Engineer: The target is a DUF2267 domain-containing protein from Hyphomicrobiales, and the binder is a small designed protein.

Target sequence: MAQLRMFAEEAPPPPAATVDPERVRRKLAAFLAEVRESGAQGLSLERRRLIETVVPQMTRWLPKDEAERTRKAFSEALAA

Starting binder sequence: SVEELIEEAKNELRELLKNEPGRDPKIEDDIQFLFEQLAQASGSPEGEKLAAEFLEVIRALKAAAQ

Predicted structure:
Amino acid sequence: MAQLRMFAEEAPPPPAATVDPERVRRKLAAFLAEVRESGAQGLSLERRRLIETVVPQMTRWLPKDEAERTRKAFSEALAA
Amino acid sequence: SVEELIEEAKNELRELLKNEPGRDPKIEDDIQFLFEQLAQASGSPEGEKLAAEFLEVIRALKAAAQ
Repeated sequence: MAQLRMFAEEAPPPPAATVDPERVRRKLAAFLAEVRESGAQGLSLERRRLIETVVPQMTRWLPKDEAERTRKAFSEALAA
Repeated sequence: SVEELIEEAKNELRELLKNEPGRDPKIEDDIQFLFEQLAQASGSPEGEKLAAEFLEVIRALKAAAQ
């Protein structure tokens, strides 16, 4: 019964809610560009706290090597 | 539950930033984006762990800011 087998074949269920890494990348790129353009001294205290709080979490949704590079880029941009 | 962790983390982050509603919509938009991603992850054990760890990070930053 080929039709039943095809419908009964277990395709993996769609994952529950999962993070889209490309949306995360775009947001991180926007944050990084903002830090680079403003300089760390050009950011308000609130803005800097937001970025410093959320960036480590957001990078955890990326592959480990990309996450590490991204965190280093932020650390360098904030130190500049 | 993971939903409770996410709500708690969201409230704790608002307190850390001391953002008043409507005063800086850019900050509120970024908070909403972050917690949408956490909610999307919450259907997995990894997402639950990440939400709990993020809450702990926020609480540590709040304690250090005092």

Analyst: The structures and the effects on binding discussed here all come from a structure prediction model; they are presumably reasonable guesses, not measurements.

Engineer: The first variant carries Lys49 to Glu, on the binder's helix 3. What does the lysine do beforehand?

Analyst: Lys49 has no steady contact with the target. The variant ranks worse, so the starting design remains the baseline. The model no longer settles on a reliable placement for the binder, so Glu49 can't be assigned a contact. Reversing the charge is a large chemical change, but the contacts don't explain why it hurts here.

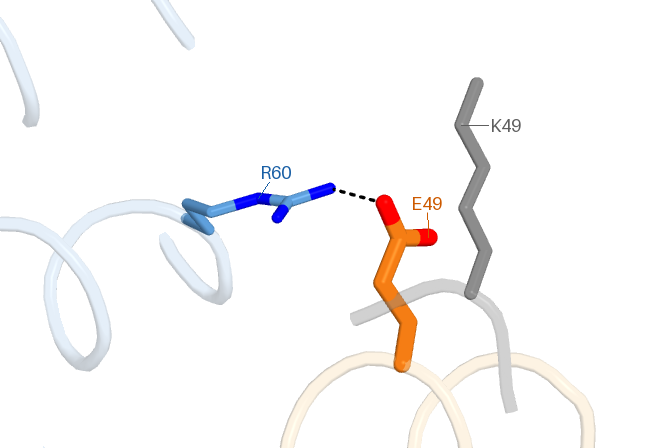
Close-up of Lys49 to Glu, with the old side chain in gray, the new one in orange and target residue Arg60 in blue. Dashes in these pictures mark polar contacts in a single prediction; the description keeps to bonds found in a majority of the models.

Engineer: Next is Gln37 to Trp, on helix 2. What does the glutamine touch?

Analyst: Gln37 lies against the target's Trp61. With tryptophan there, the predicted effect is negative and the baseline stays put. Again the binder's placement becomes unreliable, so no new contacts can be read. Tryptophan is far bulkier than glutamine, and perhaps this spot lacks the room, though that is an inference.

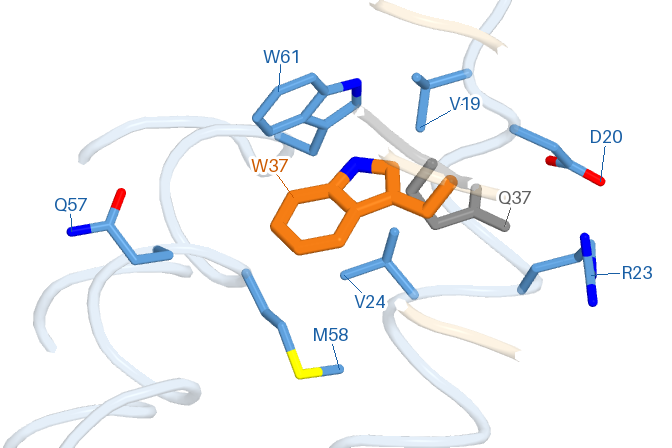
Close-up of Gln37 to Trp, with target residues including Val19, Arg23, Met58 and Trp61.

Engineer: What about Lys26 to Arg, near the start of helix 2? The positive charge is kept.

Analyst: Lys26 forms a salt bridge with the target's Glu34, while also lying against Arg47, which carries the same charge as the lysine. This variant ranks better and becomes the baseline. Arg26 keeps all of those contacts, and the binder's Leu16 now rests on the target's Arg49. Arginine spreads its charge over a wider group, which may suit a site shared by an acid and a base.

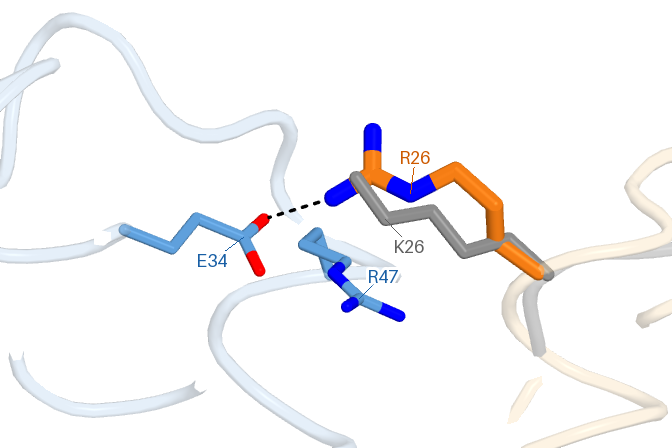
Close-up of Lys26 to Arg, with target residues Glu34 and Arg47.

Engineer: Now Leu61 to Phe, on helix 3. Is the leucine doing much?

Analyst: Only a little: it grazes the target's Thr53. The substitution ranks worse, and the Arg26 design stays the baseline. Phe61 does press more firmly on Thr53, and the binder's Glu20 and Arg23 pick up contacts around Glu46. But Phe33 loses Met58, Leu50 loses Arg60 and Phe54 loses Thr53. The larger ring may gain its own contact at its neighbors' expense.

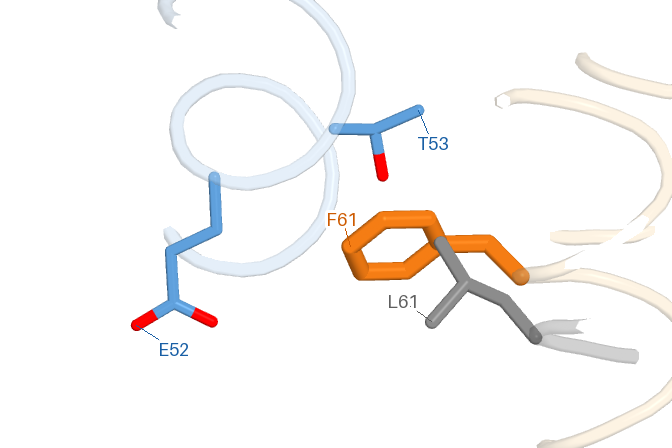
Close-up of Leu61 to Phe, with target residues Glu52 and Thr53.

Engineer: The next variant makes two substitutions on helix 2, Leu34 to Tyr and Gln40 to Leu. What do the old residues touch?

Analyst: Leu34 sits on Val54 and Trp61 of the target. Gln40 has only light contact with Ala17, Thr18, Val19 and Arg23. Together the changes rank better, and both are carried forward. Tyr34 keeps its old partners and adds Gln57 and Met58, while Leu40 settles on Ala17, Thr18 and Val19. Gln37 gives up its contact with Val19. A greasy side chain plausibly suits the mostly nonpolar stretch at 17 to 19, but this variant can't say how the gain divides between the two substitutions.

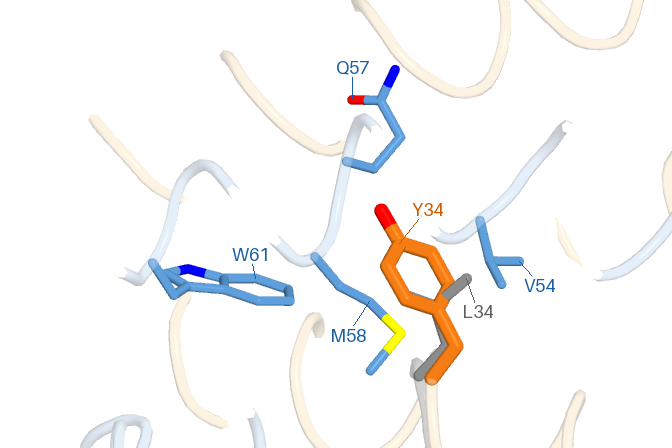
Close-up of Leu34 to Tyr, from the variant that also carries Gln40 to Leu, with target residues Val54, Gln57, Met58 and Trp61.

Engineer: Moving to helix 1, Leu16 to Tyr. What is there to replace?

Analyst: Leu16 makes slight contact with the target's Arg49 and Thr53. The predicted effect is positive, so Tyr16 joins the baseline. It lies against Arg49, and the binder's backbone at this position also hydrogen-bonds to that arginine. The larger aromatic side chain probably covers Arg49 better than leucine does.

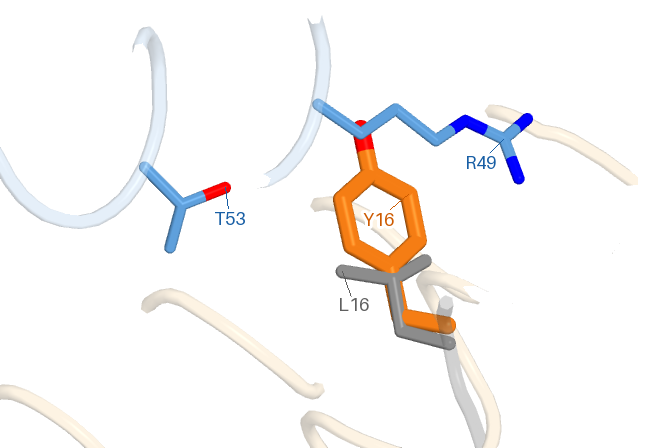
Close-up of Leu16 to Tyr, with target residues Arg49 and Thr53.

Engineer: Back to position 40, this time Leu40 to Glu. What does an acid do there?

Analyst: Leu40 is the residue resting on Ala17, Thr18 and Val19. The variant ranks far worse, and Leu40 is kept. The binder shifts on the target: Glu40 leaves that patch for Trp61, and Tyr16 loses both its packing and its backbone hydrogen bond at Arg49. New contacts elsewhere, including a salt bridge from the binder's Asp29 to Lys27, don't make up for it. A charged side chain is likely a poor match for such a nonpolar patch.

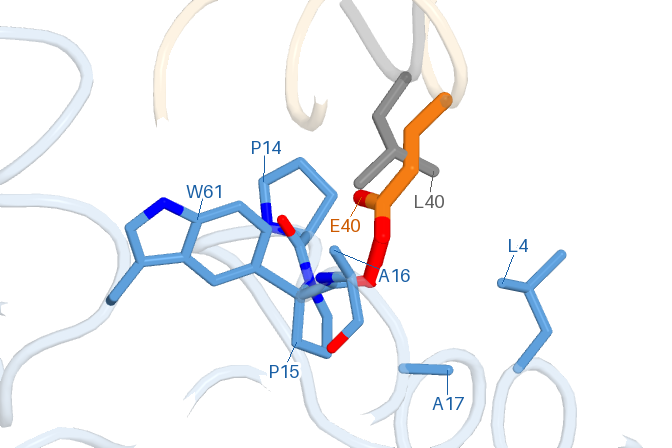
Close-up of Leu40 to Glu, with the old binder laid onto the new pose and target residues including Ala16, Ala17 and Trp61.

Engineer: Glu53 to Asp, on helix 3, keeps the negative charge but shortens the side chain. What is at stake?

Analyst: A salt bridge between Glu53 and the target's Arg60. The shorter acid ranks worse, and the baseline is unchanged. Asp53 still forms the salt bridge, but Tyr34 loses Val54, and the binder's Asp24 loses a salt bridge with Arg47. Perhaps the shorter reach forces a small adjustment, but the contacts don't settle the matter.

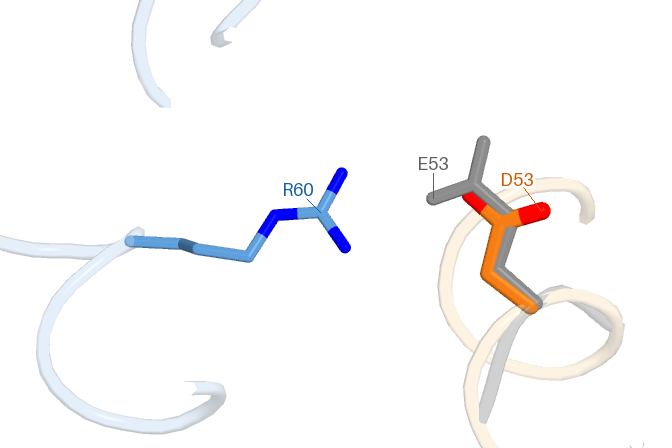
Close-up of Glu53 to Asp, with the old binder laid onto the new pose and target residue Arg60.

Engineer: The next variant combines Arg26 to Lys with Lys49 to Glu. What do the two residues do in the baseline?

Analyst: Arg26 pairs with Glu34 and sits near the like-charged Arg47; Lys49 still has no steady partner. The pair ranks far worse and is dropped. The binder's placement is unreliable, so neither new residue has a readable contact. The result agrees with the earlier variants, where arginine beats lysine at 26 and glutamate does poorly at 49, but it doesn't show how much each contributes here.

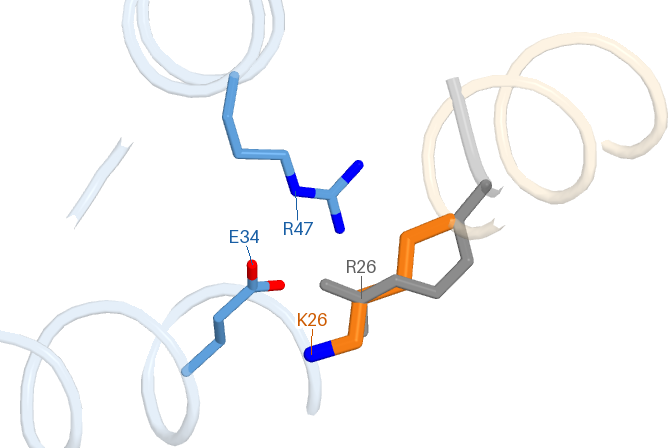
Close-up of Arg26 to Lys, from the variant that also carries Lys49 to Glu, with target residues Glu34 and Arg47.

Engineer: Leu50 to Met, on helix 3, is a subtle swap. What does the leucine contact?

Analyst: Leu50 rests on the target's Arg60. Methionine there ranks better and becomes part of the baseline. Met50 holds Arg60 and reaches Gln57 and Trp61 as well. Asp24's salt bridge with Arg47 disappears, evidently without spoiling the result. A long, flexible, nonpolar side chain may simply follow this mixed surface more easily.

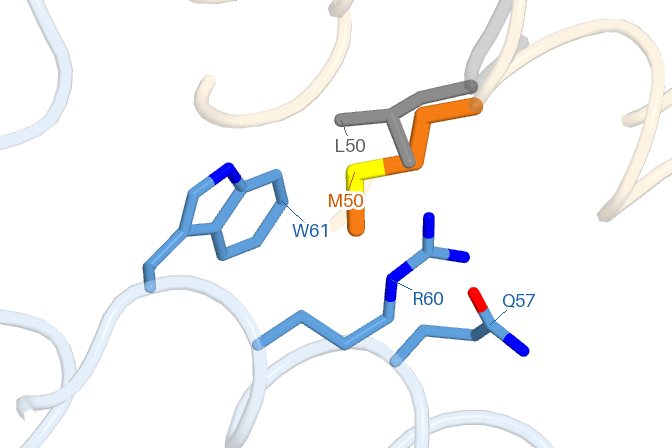
Close-up of Leu50 to Met, with target residues Gln57, Arg60 and Trp61.

Engineer: Further along helix 3, what about Ile58 to Tyr?

Analyst: Ile58 sits against the target's Thr53. The predicted effect is strongly negative, and Ile58 stays. Tyr58 also touches Thr53, but neighboring Phe54 loses its contact with that same residue. Tyrosine is larger and more polar than isoleucine, so crowding is a reasonable guess.

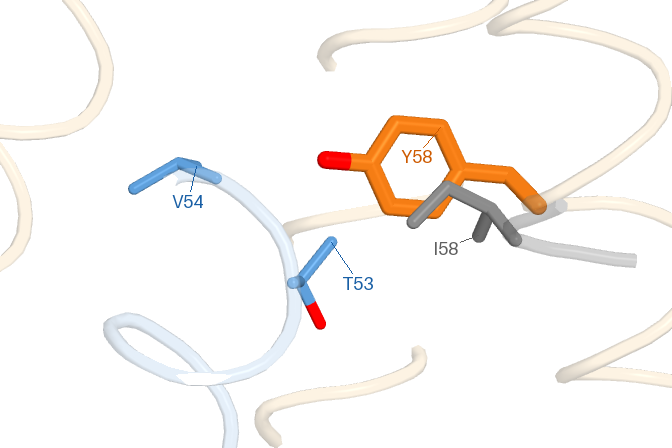
Close-up of Ile58 to Tyr, with target residues Thr53 and Val54.

Engineer: Another double on helix 2: Ile27 to Met and Leu38 to Phe. Where do the originals sit?

Analyst: Ile27 nestles against Glu46, Arg47 and Leu50, and Leu38 against Trp61. The pair ranks far worse, leaving the baseline alone. Met27 keeps all three partners, whereas Phe38 has only a faint contact with Trp61. The binder also shifts: Tyr16 trades Arg49 for Glu46, and Leu17 loses Arg49. The weakened contact at 38 is suggestive, but the two substitutions are never separated.

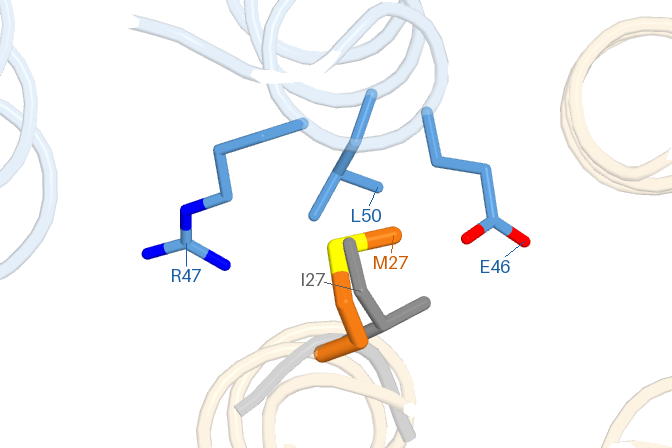
Close-up of Ile27 to Met, from the variant that also carries Leu38 to Phe, with target residues Glu46, Arg47 and Leu50.

Engineer: On helix 1, Leu13 to Phe. What does the leucine hold?

Analyst: Leu13 touches Thr53. The variant ranks far worse and isn't carried forward. Phe13 has no steady contact with the target at all, and both Tyr16 and Leu17 lose Arg49. Some new contacts form, such as Val57 of the binder against Thr53. The bulkier ring seems not to fit where leucine does.

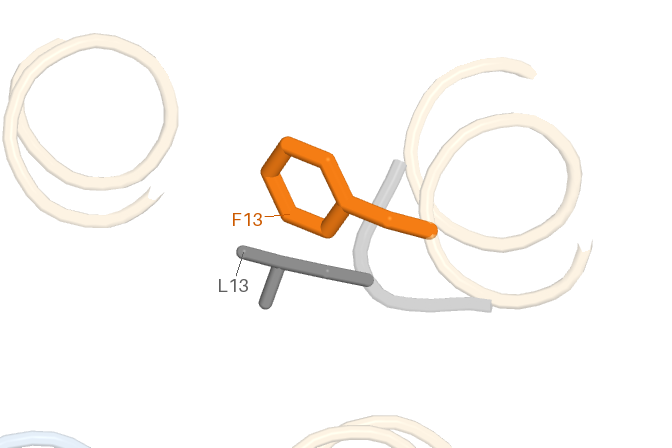
Close-up of Leu13 to Phe, with the old binder laid onto the new pose and no target residue close enough to be drawn.

Engineer: Asp30 to Asn, on helix 2, barely changes the size but removes the charge. What does Asp30 do?

Analyst: It forms salt bridges with Lys27 and Arg47 of the target, and also lies against Phe31 and Leu50. Asparagine ranks far worse, so Asp30 stays. The model finds no dependable placement for this variant. Asparagine is close in size but neutral, so the lost charge is the likely reason.

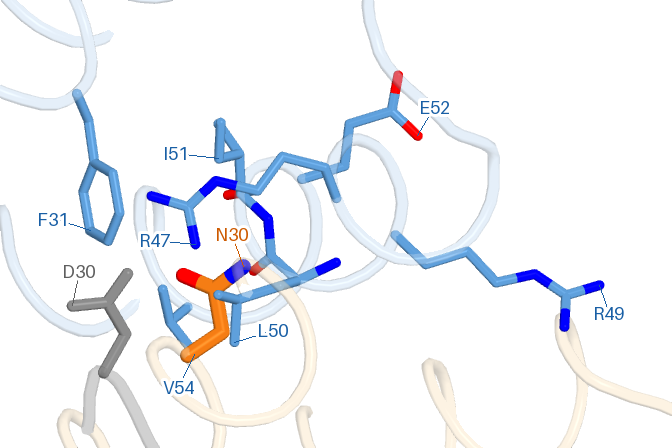
Close-up of Asp30 to Asn, with the variant laid onto the earlier design's pose and target residues including Phe31, Arg47 and Leu50.

Engineer: Phe33 to Ile, also on helix 2. Which contacts does the ring make?

Analyst: Phe33 covers Arg23, Lys27 and Met58 on the target. Replacing it ranks far worse, and the phenylalanine is retained. Ile33 touches all three and adds Val24, yet the binder shifts and the helix 1 contacts with Arg49 vanish. Isoleucine lacks the broad aromatic face, which may matter beside two positively charged side chains.

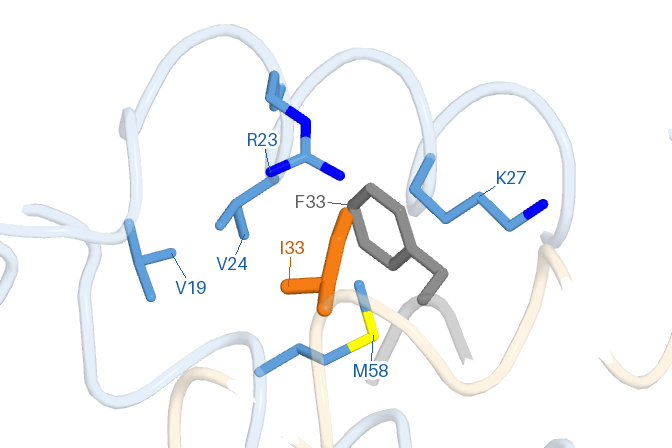
Close-up of Phe33 to Ile, with target residues Val19, Arg23, Val24, Lys27 and Met58.

Engineer: Position 61 again, now Leu61 to Ile. Does the leucine still do as little?

Analyst: Yes, it only skims Thr53. Even so, isoleucine ranks far worse, and Leu61 stays. Ile61 reaches Glu46 and Leu50, and Asp24 regains its salt bridge with Arg47, though now close to the like-charged Glu34. Tyr16 and Leu17 lose Arg49. The side chains are equal in size and differ only in shape, so the contacts don't fully account for such a large drop.

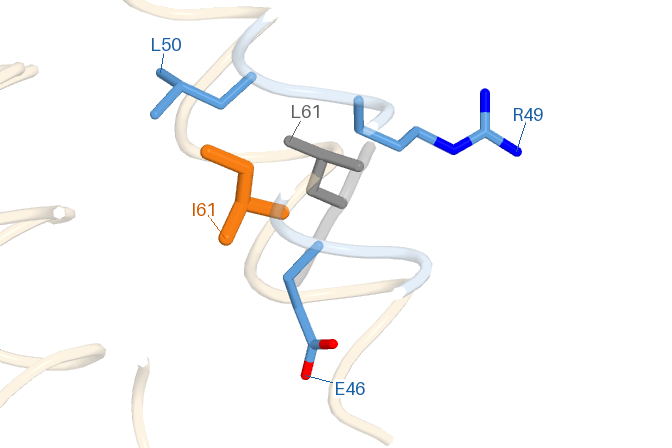
Close-up of Leu61 to Ile, with the old binder laid onto the new pose and target residues Glu46, Arg49 and Leu50.

Engineer: And Glu53 to Arg, which reverses the charge on helix 3?

Analyst: Glu53 is the partner of Arg60. The predicted effect is strongly negative, and Glu53 is kept. No trustworthy placement emerges. Arginine facing arginine would likely replace attraction with repulsion.

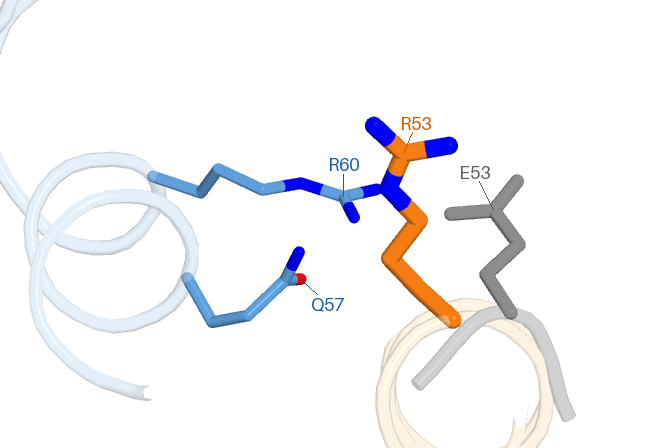
Close-up of Glu53 to Arg, with the variant laid onto the earlier design's pose and target residues Gln57 and Arg60.

Engineer: Then Leu17 to Phe, on helix 1. What does Leu17 touch?

Analyst: It lies against the target's Arg49 and Leu50. The variant ranks far worse, and the baseline stands. Phe17 contacts Glu46 instead, joined by the binder's Glu20, and the backbone hydrogen bond from Tyr16 to Arg49 is lost. The larger ring probably can't occupy leucine's place.

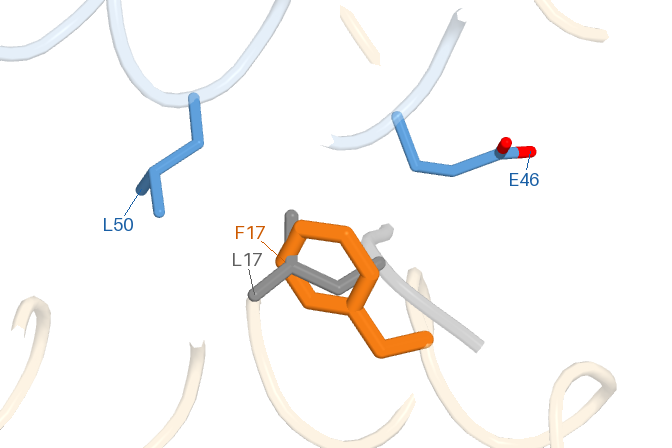
Close-up of Leu17 to Phe, with the old binder laid onto the new pose and target residues Glu46 and Leu50.

Engineer: Which design ends up on top?

Analyst: The baseline carrying Tyr16, Arg26, Tyr34, Leu40 and Met50. It ranks far better than the starting design, and its predicted interface is confident.

Final binder sequence: SVEELIEEAKNELREYLKNEPGRDPRIEDDIQFYFEQLALASGSPEGEKMAAEFLEVIRALKAAAQ

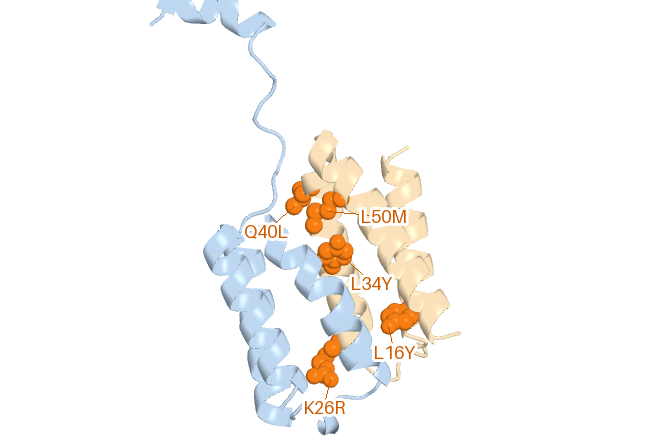
The whole final complex, with the target in pale blue, the binder in pale orange and the side chains that differ from the start as orange spheres.

Engineer: So what does this target want from a binder?

Analyst: First, charges that match. The predictions favor acids at 30, facing Lys27 and Arg47, and at 53, facing Arg60. Position 53 prefers glutamate to the shorter aspartate, and arginine does badly there. At 26, facing Glu34, they favor arginine over lysine.

Second, nonpolar side chains of the right size. On helix 1, leucine suits 13 and 17 better than phenylalanine, while tyrosine suits 16, over Arg49. On helix 2, phenylalanine beats isoleucine at 33. Leucine at 40 suits the patch at Ala17 to Val19 far better than glutamate; its gain over glutamine came together with Tyr34, so neither can claim that credit alone. On helix 3, methionine is favored at 50, isoleucine over tyrosine at 58, and leucine over both phenylalanine and isoleucine at 61.

Engineer: And what should a designer avoid?

Analyst: Removing or reversing a paired charge, putting an acid on the nonpolar patch, and forcing larger rings in around Thr53 and Leu50. Tryptophan at 37 and glutamate at 49 also fare poorly, the latter for no clear reason. Ile27 and Leu38 are best left alone, since changing both is costly and the blame can't be divided. Finally, new contacts aren't proof of improvement: several variants gain some and still rank far worse, often as helix 1 loses its hold on Arg49.